# Reshaping a nanobody against a STAS-like domain

The target is a STAS-like domain-containing protein from Coprobacillaceae.

Target sequence: MEIEIVQYAQGDTAVSYDEGKKCYAEIKKCLNKNERIILNFKDVNYVITAFLNPIIGDLIMENDENIMNRIEIENANNDILNKIKIVKDGALLKRNDLDEE

Starting nanobody, numbered sequentially along the chain: QVQLQESGGGLVQAGGSLRLSCAASGITISTYLAAWYRQTPGKQRERIAIILLNGRTSYVDSVKGRFTISRDDAKNTMYLQMNSLIPEDTAVYYCNLVDGDFDRPIEFWGRGTQVTVSS

Predicted starting complex, target first:
Amino acid sequence: MEIEIVQYAQGDTAVSYDEGKKCYAEIKKCLNKNERIILNFKDVNYVITAFLNPIIGDLIMENDENIMNRIEIENANNDILNKIKIVKDGALLKRNDLDEE
Amino acid sequence: QVQLQESGGGLVQAGGSLRLSCAASGITISTYLAAWYRQTPGKQRERIAIILLNGRTSYVDSVKGRFTISRDDAKNTMYLQMNSLIPEDTAVYYCNLVDGDFDRPIEFWGRGTQVTVSS
């Protein structure tokens, strides 16, 4: 299943938390079908962490930690890739903190 | 207290120009993503222009080449220069500041200014 991130942006920027939540709702439909997911960042040049958080962060928190193995990132520039890593690493740390009790 | 105040709206004939201003107090515009939105009755607000932290600007296709977003850090004010106006540009225009480095954004909004473009 391919998800075009630009559909959740205005112009070439994705800076809406609410659009990030809509994108995650579409991702959840694909997860129920046990399919691999392509997140395609073609024509998206800038995102904010708050846009990515419902897409990556909540995905990690609401599923098992290996969920990212089902996700492929395409056409993301280095800035977007760095922000994805920040959100992913932060969510994984939150999971580990919950397990320490 | 944070306040954003838009000004410069009004009635203009098609083909004309307007310059909107958004003056900020209680907040420093240059440390936020700064944007202009517009809204027609019964529709959702549309972000039409944005200045990123590095100063790069981005526009939606419907205004690209006609509108220019800018800011003056010394006056703590953001602007929207609107040229070649058409009746479809008629809307309430809002300024918006966003800090998106968190799990959820911190946003501030102005009260809006009406722009009416007559044919």

Every structure and outcome here comes from computation, and none from measurement.

## Step 1: Position 58

The first substitution is S to L at position 58, in CDR2, where the serine hydrogen-bonds to the target's D12. Computed binding goes down, and the variant cannot be placed reliably on the target. Leucine has no hydrogen-bond donor in its side chain, so it is probably a poor neighbour for a carboxylate.

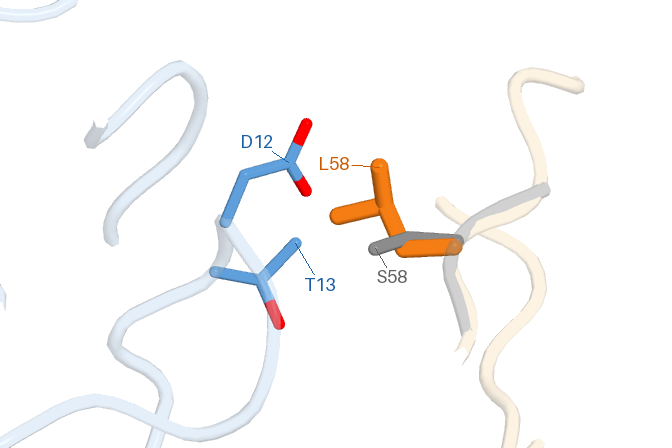
S to L at position 58, overlaid on the earlier pose near D12 and T13, with the old side chain gray, the new one orange and target residues blue. These views use one predicted model apiece and draw its polar contacts as dashes; a bond that most other predictions lack is treated as absent in the text.

## Step 2: Position 33

In CDR1, L33 packs against the target's Y46. With L to V at position 33, computed binding goes down, and no dependable pose emerges. Valine is still hydrophobic, but may be too short to pack as well.

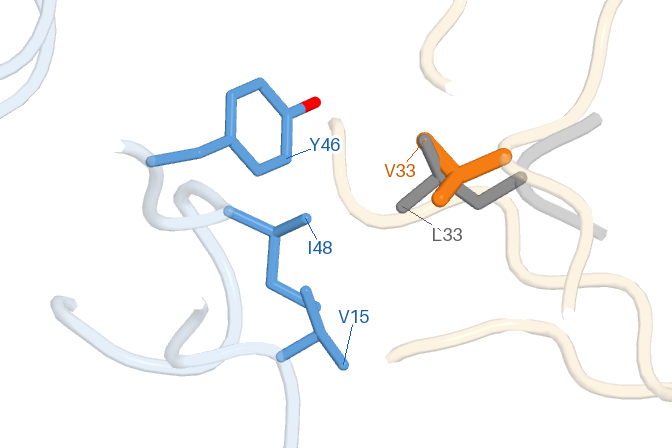
L to V at position 33, with the target's V15, Y46 and I48.

## Step 3: Position 33

The same leucine, resting on the target's Y46, now changes from L to Q. Computed binding falls, leaving the pose uncertain. Glutamine has enough reach, but its polar amide likely suits this hydrophobic patch poorly. The starting design remains the best so far.

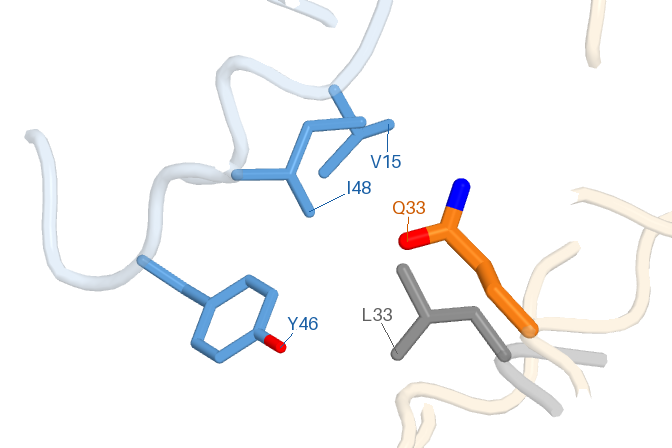
L to Q at position 33, with the target's V15, Y46 and I48.

## Step 4: Position 102

Next is F to G at position 102, in CDR3, where the phenylalanine only grazes the target's T49 and A50. Computed binding goes up, and this becomes the best design so far.

G102 hydrogen-bonds through its backbone to T49 and to the backbone of A50. Its neighbours join in, with new backbone hydrogen bonds from D101 to the target's T49 and from D103 to the target's N53. Glycine's small size and flexibility probably let the loop settle against this helix.

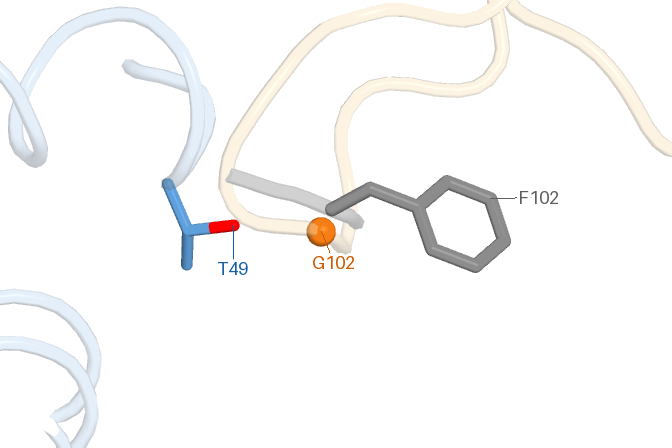
F to G at position 102, with the target's T49.

## Step 5: Positions 98 and 100

This step pairs V to I at position 98 with G to A at position 100, both in CDR3. V98 has no consistent target contact, while G100 forms backbone hydrogen bonds with the target's T49 and A50. Together, the substitutions bring computed binding down.

I98 brushes the target's V15 and I48, and A100 packs on I48, but positions 100 and 101 lose their backbone hydrogen bonds. Alanine's methyl group may displace the loop, though its effect cannot be separated from the isoleucine's.

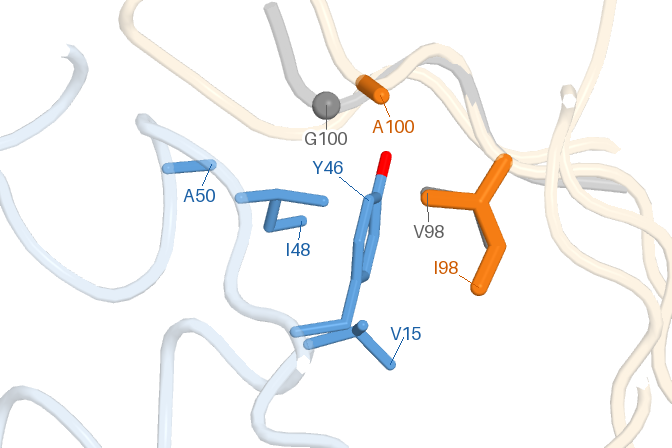
V to I at position 98 and G to A at position 100, with the target's V15, Y46, I48 and A50.

## Step 6: Position 33

L to V at position 33 returns, now in the design carrying G102, where the leucine still packs on the target's Y46. Computed binding goes down sharply, with no reliable pose. The altered CDR3 does not appear to make up for the shorter side chain.

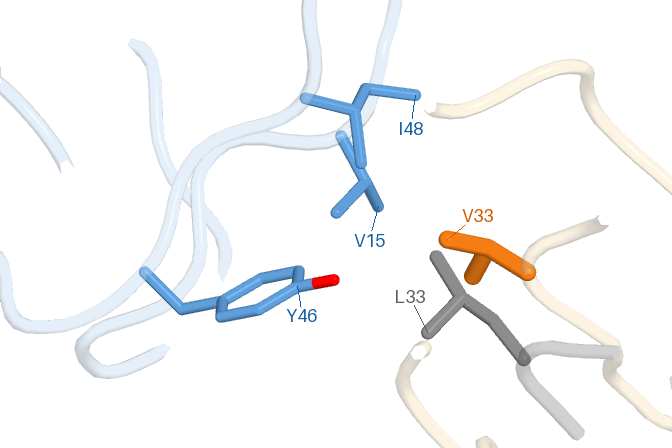
L to V at position 33, with the target's V15, Y46 and I48.

## Step 7: Position 104

R104, in CDR3, lies against the target's Y17. After R to D at position 104, computed binding goes down and the complex is poorly defined. Aspartate reverses the charge and removes the long side chain that can lie along an aromatic ring, and either change could matter.

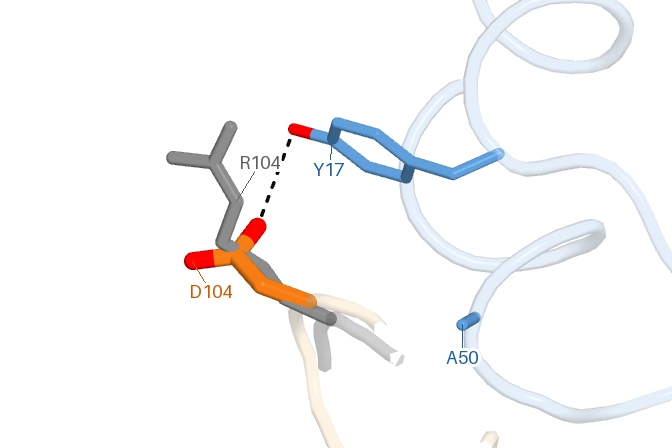
R to D at position 104, with the target's Y17 and A50.

## Step 8: Positions 101 and 102

Here D to L at position 101 accompanies G to A at position 102. Both old residues hydrogen-bond through their backbones to the target's T49, and G102 also bonds to A50. The result is a large drop in computed binding, without a trustworthy pose. Either substitution could disturb the close approach of loop to helix.

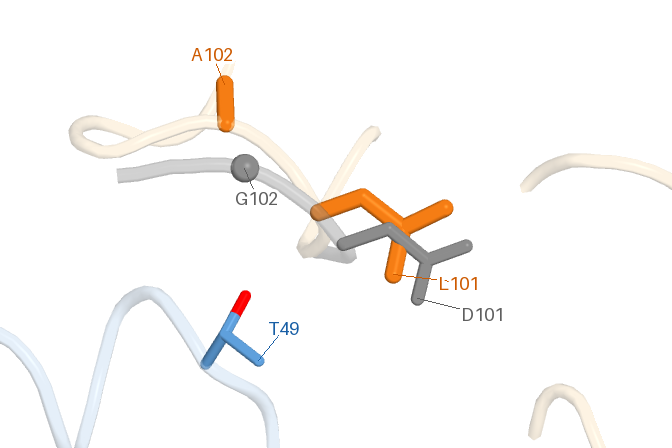
D to L at position 101 and G to A at position 102, with the target's T49.

## Step 9: Position 102

G to E at position 102 replaces the glycine bonded to the target's T49 and A50. Computed binding goes down. E102 only skims those residues, as phenylalanine did. That such different side chains both lack the backbone bonds suggests this position favors having no side chain.

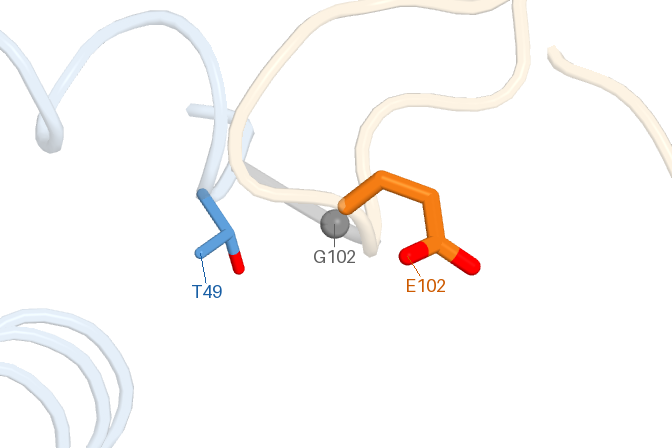
G to E at position 102, with the target's T49.

## Step 10: Positions 54 and 58

CDR2 receives N to D at position 54 and S to R at position 58. N54 makes no lasting target contact, and S58 hydrogen-bonds to the target's D12. Computed binding goes up, and both substitutions join G102 in the best design so far.

R58 packs on D12 and forms a salt bridge with it, while D54 lightly touches the target's Y46. L33 gains packing on the target's V15 and I48, although framework residue R47 loses hydrogen bonds to the target's Q10 and T13. The charge pairing plausibly helps, but neither substitution is tested alone.

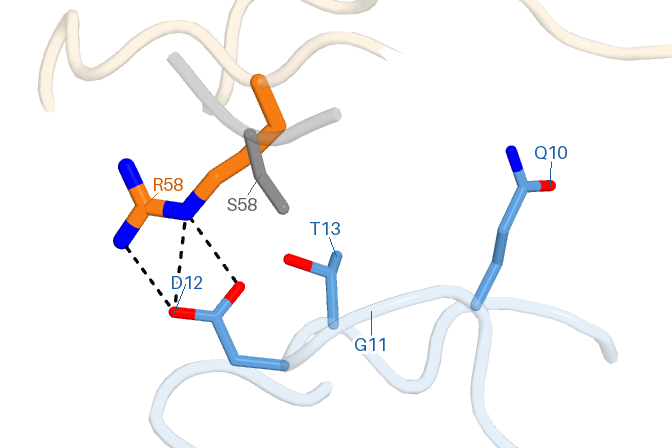
S to R at position 58, with the target's Q10, G11, D12 and T13.

## Step 11: Positions 104 and 106

R to K at position 104 comes with I to P at position 106, in CDR3. R104 packs on and hydrogen-bonds to the target's Y17, while I106 has no regular target contact. Computed binding goes down steeply.

Neither new residue holds a contact. G102 loses its backbone bonds and L33 leaves the target's Y46, despite gains by R47 and L52 around the target's Q10 and T13. Lysine keeps the charge but lacks arginine's flat guanidinium group, and proline restricts the backbone, so either might unsettle the loop.

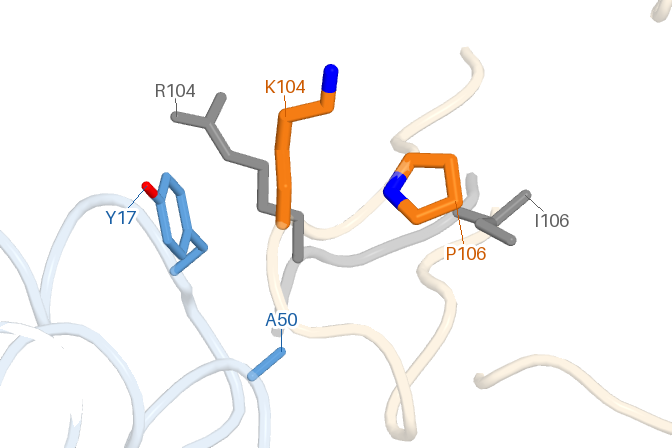
R to K at position 104 and I to P at position 106, with the target's Y17 and A50.

## Step 12: Positions 33 and 105

L to V at position 33 is now combined with P to G at position 105, in CDR3. L33 packs on the target's V15, Y46 and I48, and P105 on its Y17 and A50. Computed binding stays about level, and the pair is not kept.

V33 merely grazes Y46 and I48, and G105 grazes A50. CDR3 also loses bonds to A50 and Y17 and packing on the target's N53. Meanwhile, the binder's R47 and L52 engage the target's T13, and the backbone of its L53 bonds to Y46. These gains may offset the losses, so valine's cost seems to depend on its surroundings.

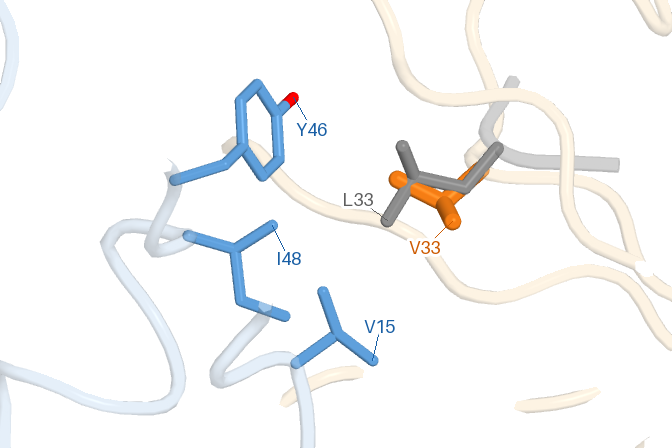
L to V at position 33, with the target's V15, Y46 and I48.

## Step 13: Positions 53 and 100

The substitutions are L to Q at position 53, in CDR2, and G to L at position 100. L53 has only a glancing contact with the target's Y46, while G100 makes backbone bonds with its T49 and A50. Computed binding plunges, and no credible pose remains. Crowding at position 100 would fit step 5, but the glutamine may contribute.

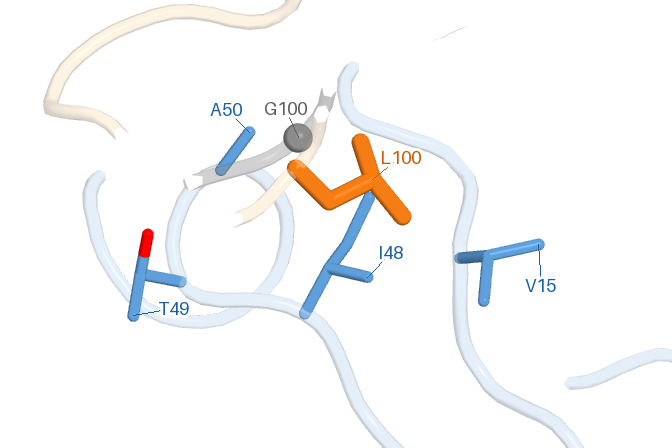
G to L at position 100, overlaid on the earlier pose near the target's V15, I48, T49 and A50.

## Step 14: Positions 56 and 104

R to I at position 56, in CDR2, is paired with R to E at position 104. R56 brushes the target's N45 and Y46, and R104 packs on and hydrogen-bonds to its Y17. Computed binding goes far down.

E104 preserves both interactions with Y17, while I56 has no stable contact. L33 loses the target's V15 and I48, and R47 gains contacts with its Q10, T13 and V15. Touching Y17 is apparently not enough. Removing positive charge could hurt against this acidic target, but the cause is unresolved.

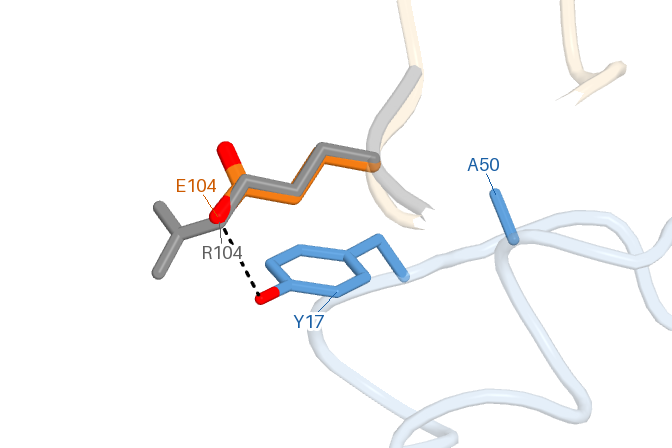
R to E at position 104, with the target's Y17 and A50.

## Step 15: Positions 28 and 98

This step makes T to S at position 28, in CDR1, and V to L at position 98. Neither old residue touches the target consistently. Computed binding rises, so both are carried forward.

S28 still has no steady contact, and L98 just reaches the target's V15 and I48. Leucine may fill out that hydrophobic patch, but isoleucine made similar contacts in step 5, and these light touches do not establish which substitution helps.

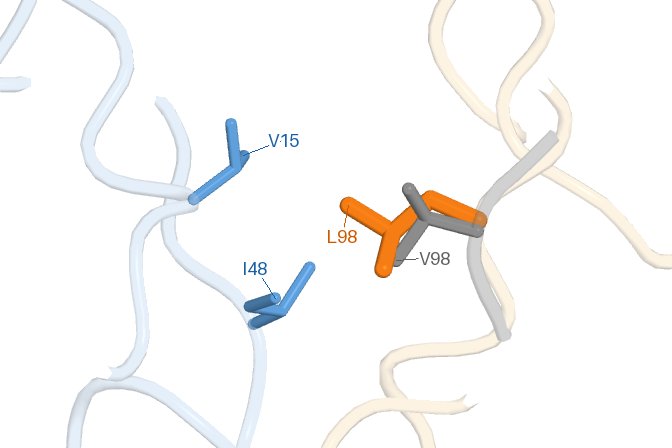
V to L at position 98, with the target's V15 and I48.

## Step 16: Position 54

D54 sits in marginal contact with the target's Y46. D to I at position 54 sends computed binding down by a wide margin. I54 keeps no persistent contact, but so small a loss hardly explains the drop. Aspartate, like the original asparagine, may support a CDR2 turn that branched isoleucine fits poorly.

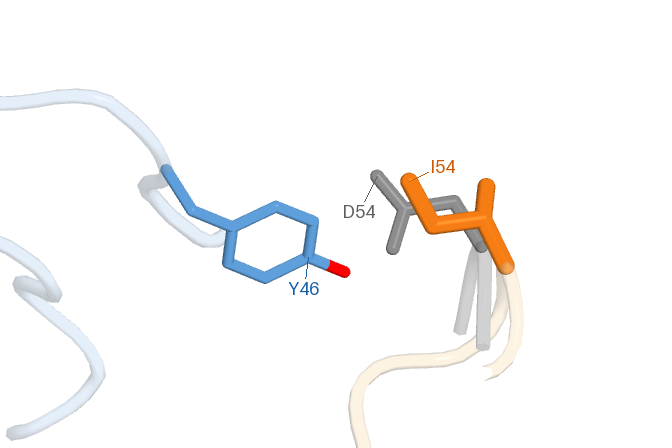
D to I at position 54, with the target's Y46.

## Step 17: Position 101

D101 now only brushes the target's T49. With D to S at position 101, computed binding goes up, and the substitution is kept.

S101 touches T49 just as lightly, and G100 and G102 each lose a backbone hydrogen bond to it, so the contacts do not explain the gain. Removing a negative charge near an acidic target is one possibility.

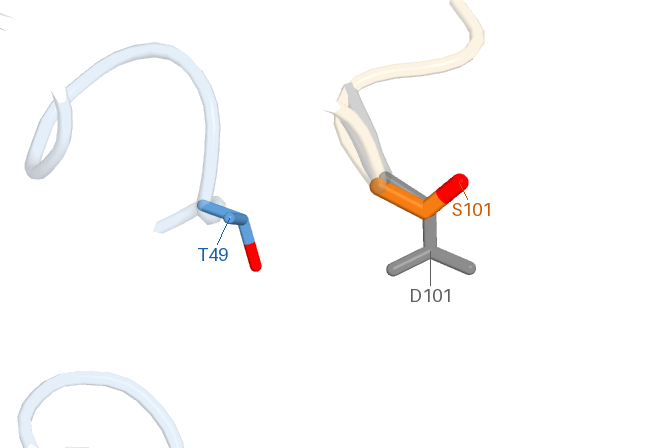
D to S at position 101, with the target's T49.

## What the predictions favor

The design from step 17 is the best overall, carrying S28, D54, R58, L98, S101 and G102. Its computed binding is far above the starting design's, and its interface is predicted with confidence.

Final sequence: QVQLQESGGGLVQAGGSLRLSCAASGISISTYLAAWYRQTPGKQRERIAIILLDGRTRYVDSVKGRFTISRDDAKNTMYLQMNSLIPEDTAVYYCNLLDGSGDRPIEFWGRGTQVTVSS

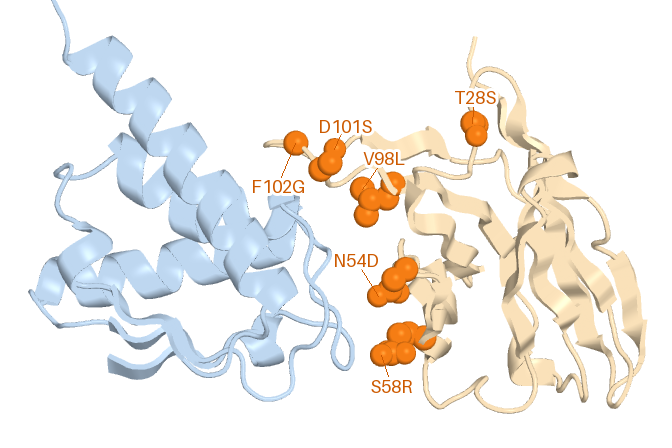
The final complex, with the target pale blue, the binder pale orange and side chains that differ from the start as orange spheres.

The predictions favor a CDR3 that brings its backbone close to the target's T49 and A50, with glycine at positions 100 and 102 and a small, neutral serine between them. Further along, the binder's D103 bonds to the target's N53 and forms a salt bridge with its K94. R104 bonds to and packs on the target's Y17, and P105 rests on Y17 and A50.

The target's hydrophobic patch suits leucines, with L33 on V15 and I48, L52 on Y46, and L98 at the edge. The target's D12 suits a hydrogen-bond donor at position 58, a positively charged arginine in the best design, while framework R47 engages the target's Q10.

The predictions discourage side chains at positions 100 and 102, hydrophobic replacements at 54 and 58, and a polar or, in most settings, shorter residue at 33. They also favor keeping arginine at 104, although evidence there and at 100 rests partly or wholly on paired substitutions.